# Mutating an antibody Fv against cytochrome b-c1 complex subunit 6

The target was subunit 6 of the cytochrome b-c1 complex from Rhabditida nematodes, possibly just one domain of it. The binder, an antibody Fv, addressed a largely helical surface where histidines mix with hydrophobic side chains. All structures and outcomes here were computed, and none was checked by experiment.

Target sequence: MSSHKEEPLEADVDQLTQYRERCADHVTEFKSILDECNDRVNSRSNTEETCHQEMADYVHHLDHCAMPKAFASLK

Starting design: VH: EVQLVQSGAEVKKPGSSVKVSCKASGYTLSYMFMHWVRQAPGQSLEWIGYIYPAFDATDYNQKFKNRATLTVDNPTNTAYMELSSLRSEDTAFYYCVNTAGWPYYWGQGTLVTVSS VL: DIQLTQSPSTLSASVGDRVTITCRASESLYLFGENYLTWFQQKPGKAPKLLMYAASNLASGVPSRFSGSGSGTEFTLTISSLQPDDFATYYCQQDLTLAWSFGQGTKVEVK

Numbering runs sequentially along each chain, and binder residues are labelled heavy or light. At the start, the heavy chain covered the target from H52 to P68, while the light chain met target H26, V27 and F30 and the histidines H60, H61 and H64. A script chose the mutations, and each mutant was built on and compared with the incumbent, the best design up to that point.

## 1. Heavy Y27H

The heavy Y27H form was predicted to grip the target about as tightly as the starting design. Neither ring made a lasting contact from this CDR-H1 position. A backbone hydrogen bond appeared between heavy G101 and target H64 without changing the outcome, and the mutation was not kept.

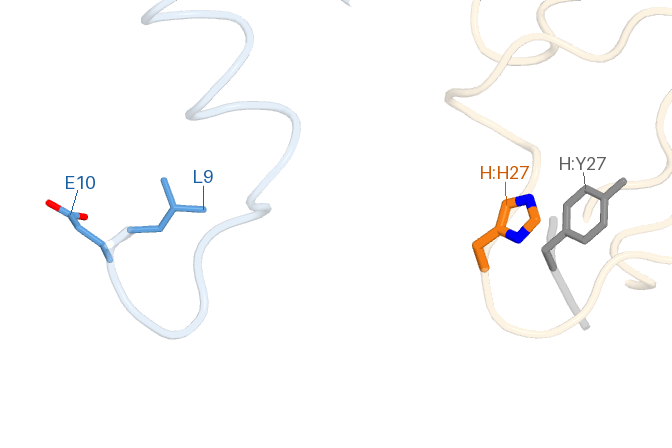
Heavy Y27H is shown with target L9 and E10, with the old side chain gray, the new one orange and target residues blue. The close-ups each come from a single predicted structure, whose polar contacts are dashed; the text follows the consensus of the predictions, so the two can differ.

## 2. Heavy M32L

According to the model, heavy M32L left binding essentially unaffected. The CDR-H1 methionine had no stable contact, and leucine only grazed target L16. Heavy G101 again bonded to target H64, while heavy F55 lost its contact with target V59. The incumbent stayed.

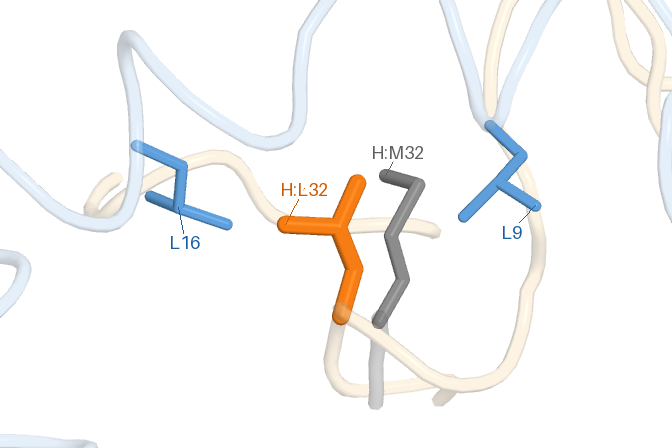
Heavy M32L is shown with target L9 and L16.

## 3. Light L98I

Light L98I rendered the binder neither more nor less potent in the prediction. The CDR-L3 leucine lay against target A56 and H60, and isoleucine kept both and added D57. Light D95 shifted its packing from target H60 to H64. Either aliphatic shape apparently filled this spot, and leucine was retained.

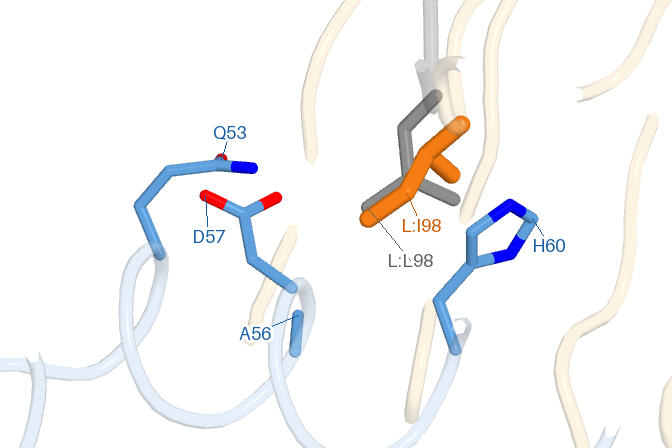
Light L98I is shown with target Q53, A56, D57 and H60.

## 4. Heavy Y27H + D56N

Modelled engagement of the target by heavy Y27H + D56N persisted largely unchanged. Heavy position 27 remained out of contact. In CDR-H2, heavy D56 had made a backbone hydrogen bond to target H52, which the asparagine only brushed. Neither the bond nor the charge seemed essential, and the pair was dropped.

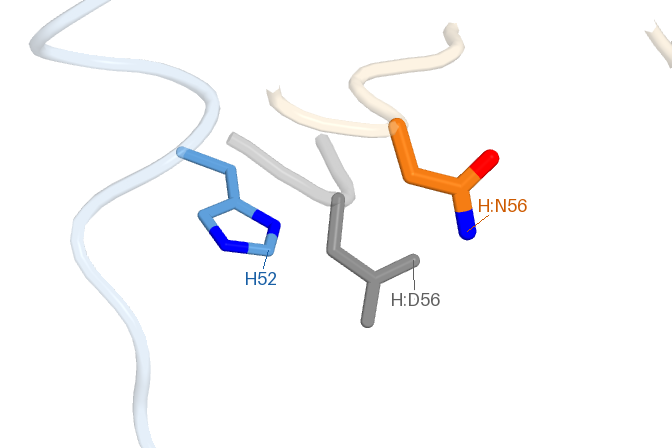
Heavy D56N is shown with target H52.

## 5. Heavy D59W + Y105N + light L31D

From what the model said, heavy D59W + Y105N + light L31D likely diminished binding. Heavy W59 skimmed target Q53 just as the aspartate had, and heavy position 105 was out of contact in both forms. Light L31 had lightly touched target F30 and H61, but aspartate touched neither, and light F32 and L96 also lost contacts with H61. A charge beside this aromatic patch may have unsettled CDR-L1, though no mutation was isolated. None was kept.

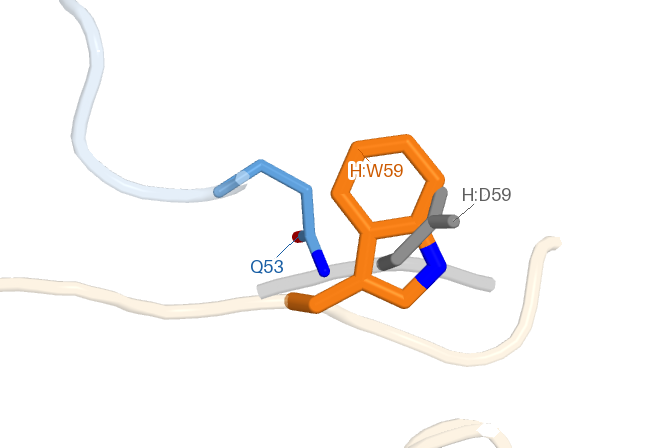
Heavy D59W is shown with target Q53.

## 6. Light S60D

Light S60D was compared with the incumbent, and its predicted binding was judged equivalent. This CDR-L2 position made no persistent contact as serine or aspartate, so the added charge presumably had no partner. The starting design remained the incumbent.

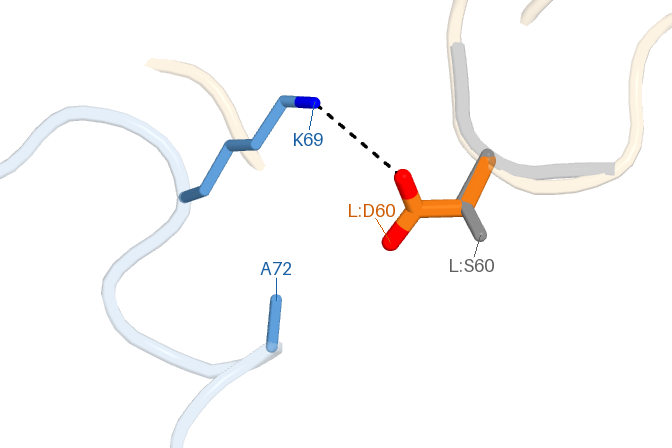
Light S60D is shown with target K69 and A72, with the old binder laid onto the new pose.

## 7. Heavy Y27H + G101S + P103L

The heavy Y27H + G101S + P103L form was predicted to grip the target more tightly, and it became the incumbent. In CDR-H3, heavy G101 had only skirted target D63, H64 and M67. Serine hydrogen-bonded to the D63 backbone, bonded to H64 through its own backbone, and rested against M67. Heavy L103 gave up the proline's contact with M67, and heavy H27 stayed out of contact.

Elsewhere, heavy D59 settled against target Q53 and light L31 against F30, while heavy Y50 lost its bond to Q53 and light D95 its packing against H60. Since heavy Y27H alone had been neutral, the CDR-H3 pair was the likelier cause. A small hydroxyl can reach a helix backbone, and removing proline can free a loop to adjust, but the two effects were not separated.

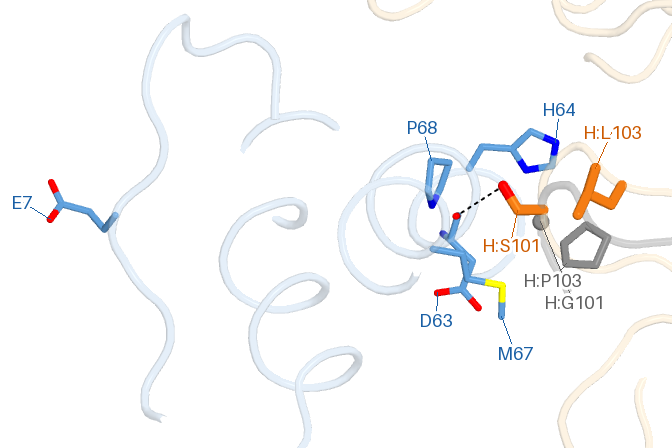
Heavy G101S + P103L is shown with target D63, H64, M67 and P68.

## 8. Heavy D56N

According to the model, heavy D56N left binding about where it was. The backbone bond to target H52 again faded to a glancing contact. Tested alone, the mutation supported the view that this acid was dispensable, but it was not adopted.

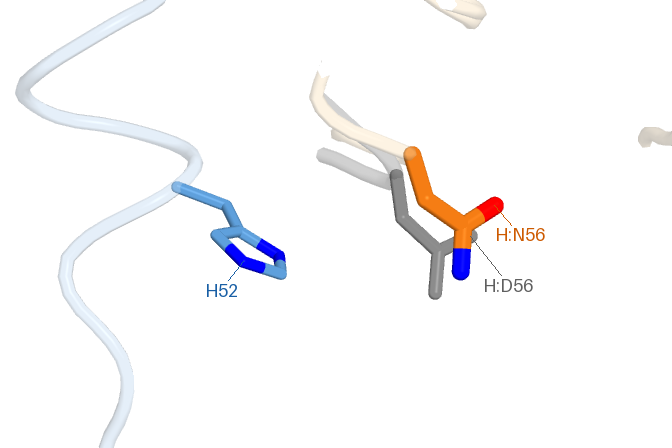
Heavy D56N is shown with target H52.

## 9. Light D95S

Light D95S left the binder's predicted potency much the same. Serine preserved the CDR-L3 backbone bond to target H60 but lost the aspartate's bond to H64. Heavy S101 lost its bonds to target D63 and H64, and heavy W102 traded a bond to the H64 backbone for another to the same histidine. This polar network could apparently rearrange at little cost. The incumbent stayed.

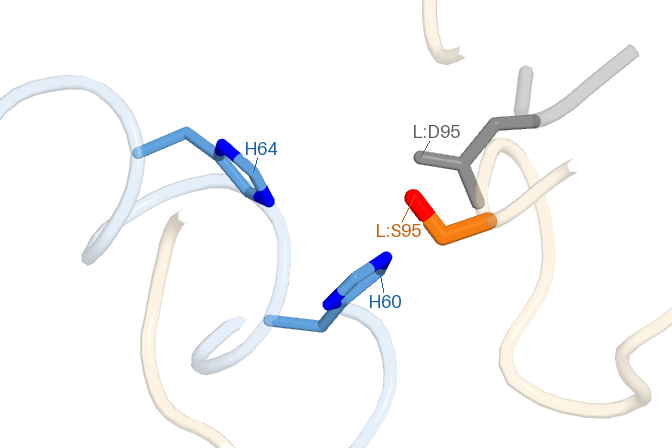
Light D95S is shown with target H60 and H64.

## 10. Heavy M32L + W102F

Predicted engagement by heavy M32L + W102F held roughly steady. Heavy position 32 made no contact either way. In CDR-H3, heavy W102 had bonded to the target H64 backbone and leaned on H64 and P68, whereas phenylalanine lay against M67, P68 and F71. Heavy L103 also reached F71 and light E34 engaged H64, but heavy S101 lost its hydrogen bonds. Gains and losses may have cancelled, and the pair was set aside.

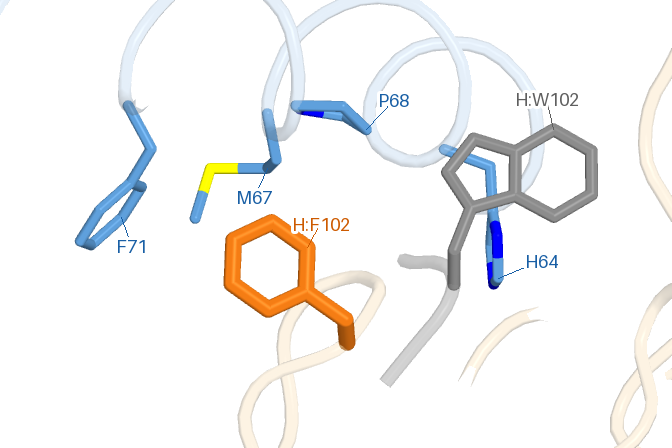
Heavy W102F is shown with target H64, M67, P68 and F71.

## 11. Light Y36F

The model suggested that light Y36F likely had no effect on binding. Removing this CDR-L1 hydroxyl removed a hydrogen bond to target H61, but the ring still sat against H61 and H64. On this incumbent the ring seemed sufficient, though tyrosine was retained.

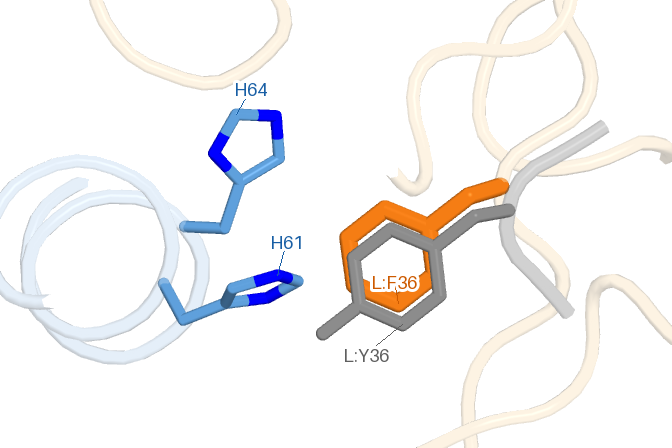
Light Y36F is shown with target H61 and H64.

## 12. Heavy S101T + light L31I

Heavy S101T + light L31I was judged worse than the incumbent in predicted binding. Threonine pressed against target D63, H64 and M67 but made none of the serine's hydrogen bonds, and isoleucine lost the leucine's contact with target F30. Both side chains branch close to the backbone, which may have suited these loops poorly. Either could have been responsible, and both were discarded.

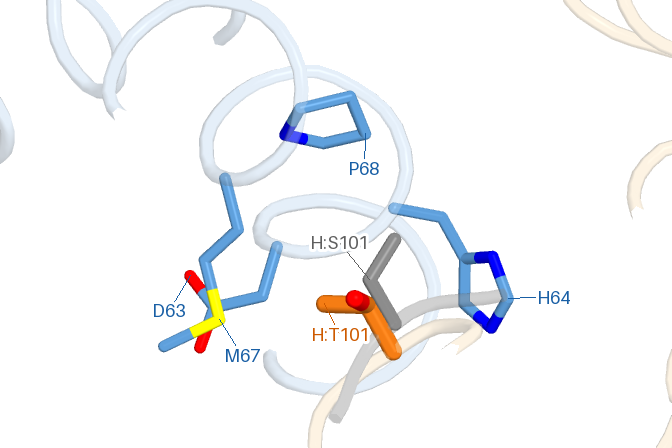
Heavy S101T is shown with target D63, H64, M67 and P68.

## 13. Heavy D56N + T58L + light Y36F

The heavy D56N + T58L + light Y36F form was expected to hold the target about as tightly as the incumbent. Heavy N56 kept the backbone bond to target H52 this time, and heavy L58 kept the threonine's backbone bond to Q53. Main-chain bonds can survive a change of side chain, which may explain the tolerance. Light F36 again kept its ring contacts without the bond to target H61. Nothing was carried forward.

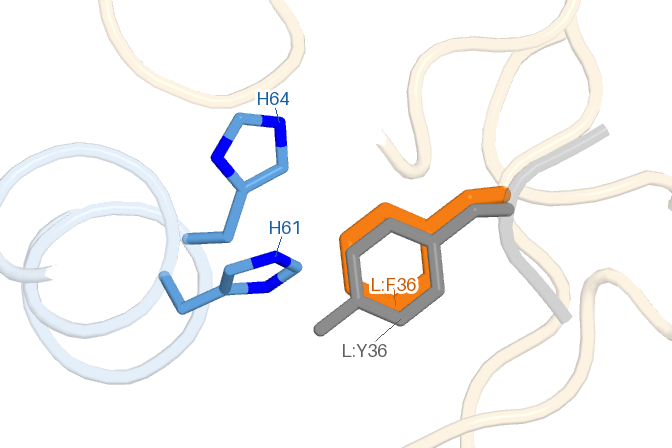
Light Y36F is shown with target H61 and H64.

## 14. Heavy Y50R + T58V + light D95L

According to the model, heavy Y50R + T58V + light D95L greatly decreased binding. The mutant could not be placed reliably on the target, so its contacts were unknown. In the incumbent, heavy Y50 lay against target A56, heavy T58 made a backbone bond to Q53, and light D95 bonded to H60 and H64. Arginine beside a small hydrophobic residue, or leucine among histidines where aspartate and serine had fitted, could have been disruptive. The cause stayed unresolved, and the mutant was rejected.

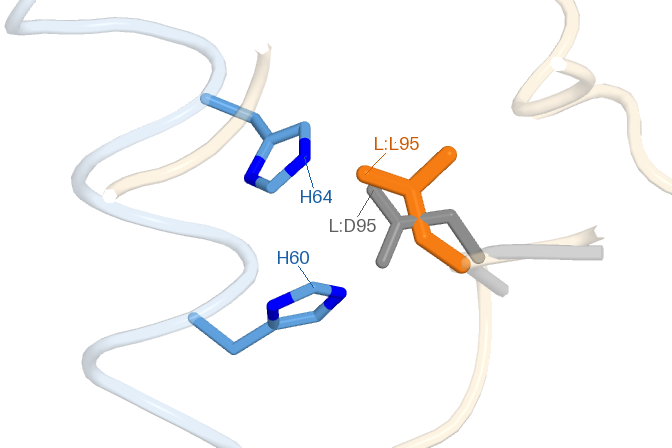
Light D95L is shown with target H60 and H64, with the mutant laid onto the earlier design's pose.

## 15. Heavy W102F

Heavy W102F rendered the binder more potent in the prediction and became the incumbent. The smaller ring again left target H64 for M67, P68 and F71, a nonpolar patch well suited to phenylalanine. Heavy L103 joined it at M67, and light E34 bonded to and lay against H64, perhaps using room the tryptophan had vacated.

Heavy S101 lost its bond to target H64 but, unlike in mutant 10, kept the one to D63. That comparison suggested heavy M32L had masked the benefit, although it made no contact itself.

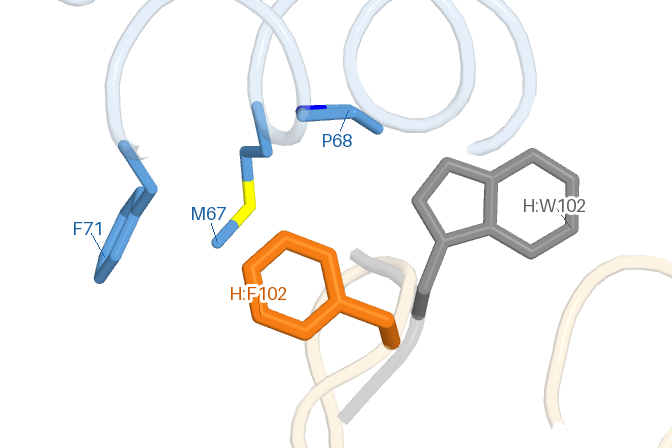
Heavy W102F is shown with target M67, P68 and F71, with the old binder laid onto the new pose.

## 16. Heavy H27Y + D56N + S101G

Predicted engagement by heavy H27Y + D56N + S101G waned sharply. Heavy Y27 just grazed target L9, and heavy N56 and T58 lacked the backbone bonds to H52 and Q53. Glycine surrendered the serine's bond to target D63 and its firm contact with M67. New contacts from heavy F33 and Y52 to target V59, and from heavy L103 to F71, did not compensate. Single changes at heavy 27 and 56 had been neutral earlier, making the lost serine the leading suspect, though it was not isolated. The incumbent stayed.

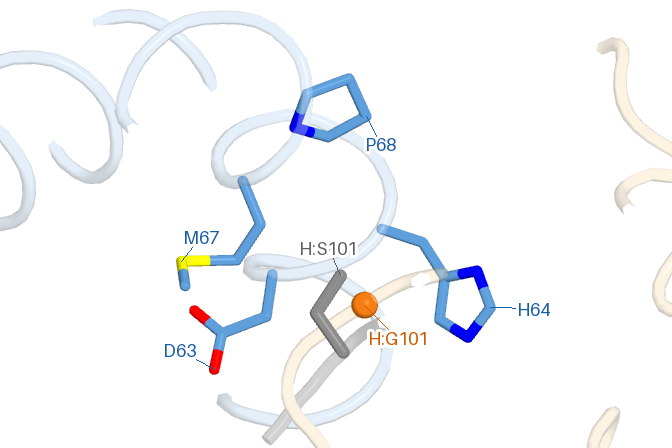
Heavy S101G is shown with target D63, H64, M67 and P68.

## 17. Heavy M32L + light Y36F

From what the model said, heavy M32L + light Y36F likely weakened binding. Heavy position 32 remained out of contact, light F36 lost the tyrosine's bond to target H61, and light E34 no longer packed against H64. Each mutation had been neutral alone on an earlier incumbent, and the contacts did not fully explain the drop. The pair may have interacted, or one may have fitted poorly with heavy F102. Neither was kept.

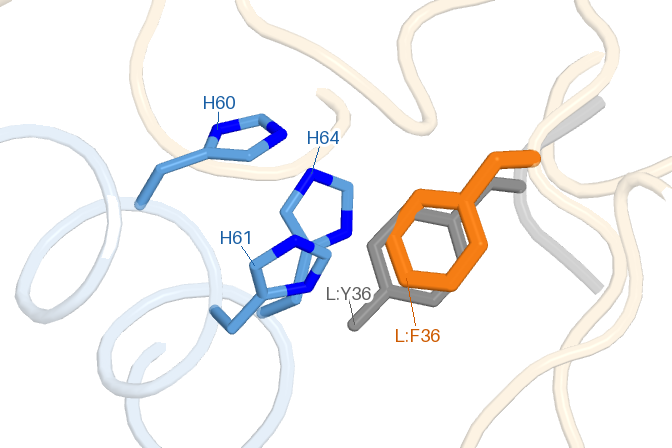
Light Y36F is shown with target H60, H61 and H64.

## 18. Heavy F55N + A57V

Heavy F55N + A57V was judged better in predicted binding and replaced the incumbent. In CDR-H2, heavy F55 had spread over target M55, A56 and V59. Asparagine left these and concentrated on H52, keeping the existing backbone bond and adding a bond to the histidine's own backbone. Valine extended the alanine's contact with target H52 to Q53.

Heavy F33 and Y52 took up target V59 and A56, and heavy Y50 left A56 and regained its bond to Q53, while heavy D56 and T58 lost their backbone bonds. A smaller polar residue beside a larger aliphatic one may have fitted this part of the helix better, but neither was tested alone.

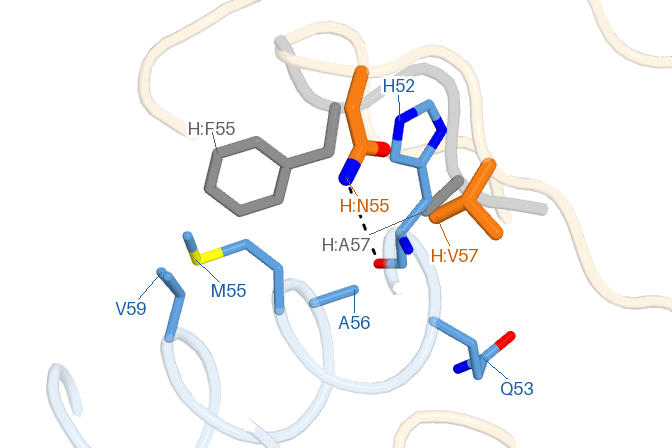
Heavy F55N + A57V is shown with target H52, Q53, M55, A56 and V59.

## The final design

Mutant 18 was the best overall, with a confidently modelled interface and far better predicted binding than the start. It carried heavy Y27H + F55N + A57V + G101S + W102F + P103L and an unchanged light chain.

Final sequence: VH: EVQLVQSGAEVKKPGSSVKVSCKASGHTLSYMFMHWVRQAPGQSLEWIGYIYPANDVTDYNQKFKNRATLTVDNPTNTAYMELSSLRSEDTAFYYCVNTASFLYYWGQGTLVTVSS VL: DIQLTQSPSTLSASVGDRVTITCRASESLYLFGENYLTWFQQKPGKAPKLLMYAASNLASGVPSRFSGSGSGTEFTLTISSLQPDDFATYYCQQDLTLAWSFGQGTKVEVK

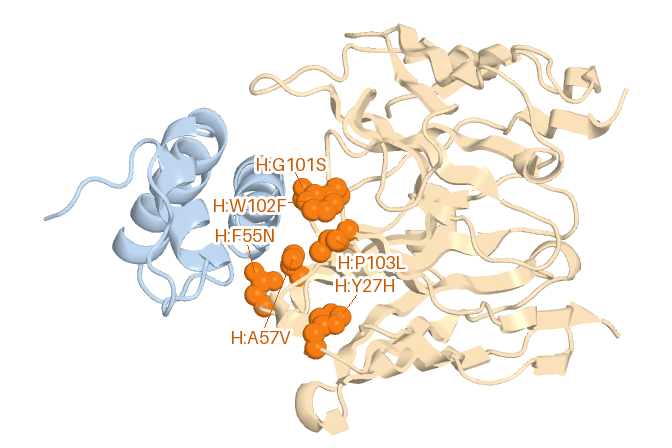
The whole final complex is shown with the target pale blue, the binder pale orange and the side chains that differ from the start as orange spheres.

## What this target wanted from a binder

The predictions favored hydrophobic cover over target M67, P68 and F71, supplied by heavy F102 and L103, beside a small polar residue at heavy 101 that could reach the target D63 backbone. Phenylalanine over tryptophan at heavy 102 was the only gain traced to a single mutation. At target H52 and Q53, they favored heavy N55 and V57 together, with heavy Y50 bonding to Q53 and the rings of heavy F33 and Y52 covering A56 and, for F33, V59.

Around target H60, H61 and H64, the best model used polar partners at light E34 and D95, a ring at light Y36, the backbone of light L96 and an aliphatic side chain at light 98. Light F32 covered target H26, V27 and F30.

The predictions disfavored combinations containing glycine or threonine at heavy 101, aspartate or isoleucine at light 31, or heavy Y50R with light D95L, although none of these was isolated. Single changes at heavy 27, heavy 56 and light 60 brought no predicted gain. Heavy M32L and light Y36F looked harmless alone but lowered predicted binding when combined on a later incumbent, so neutral mutations needed retesting whenever the design changed.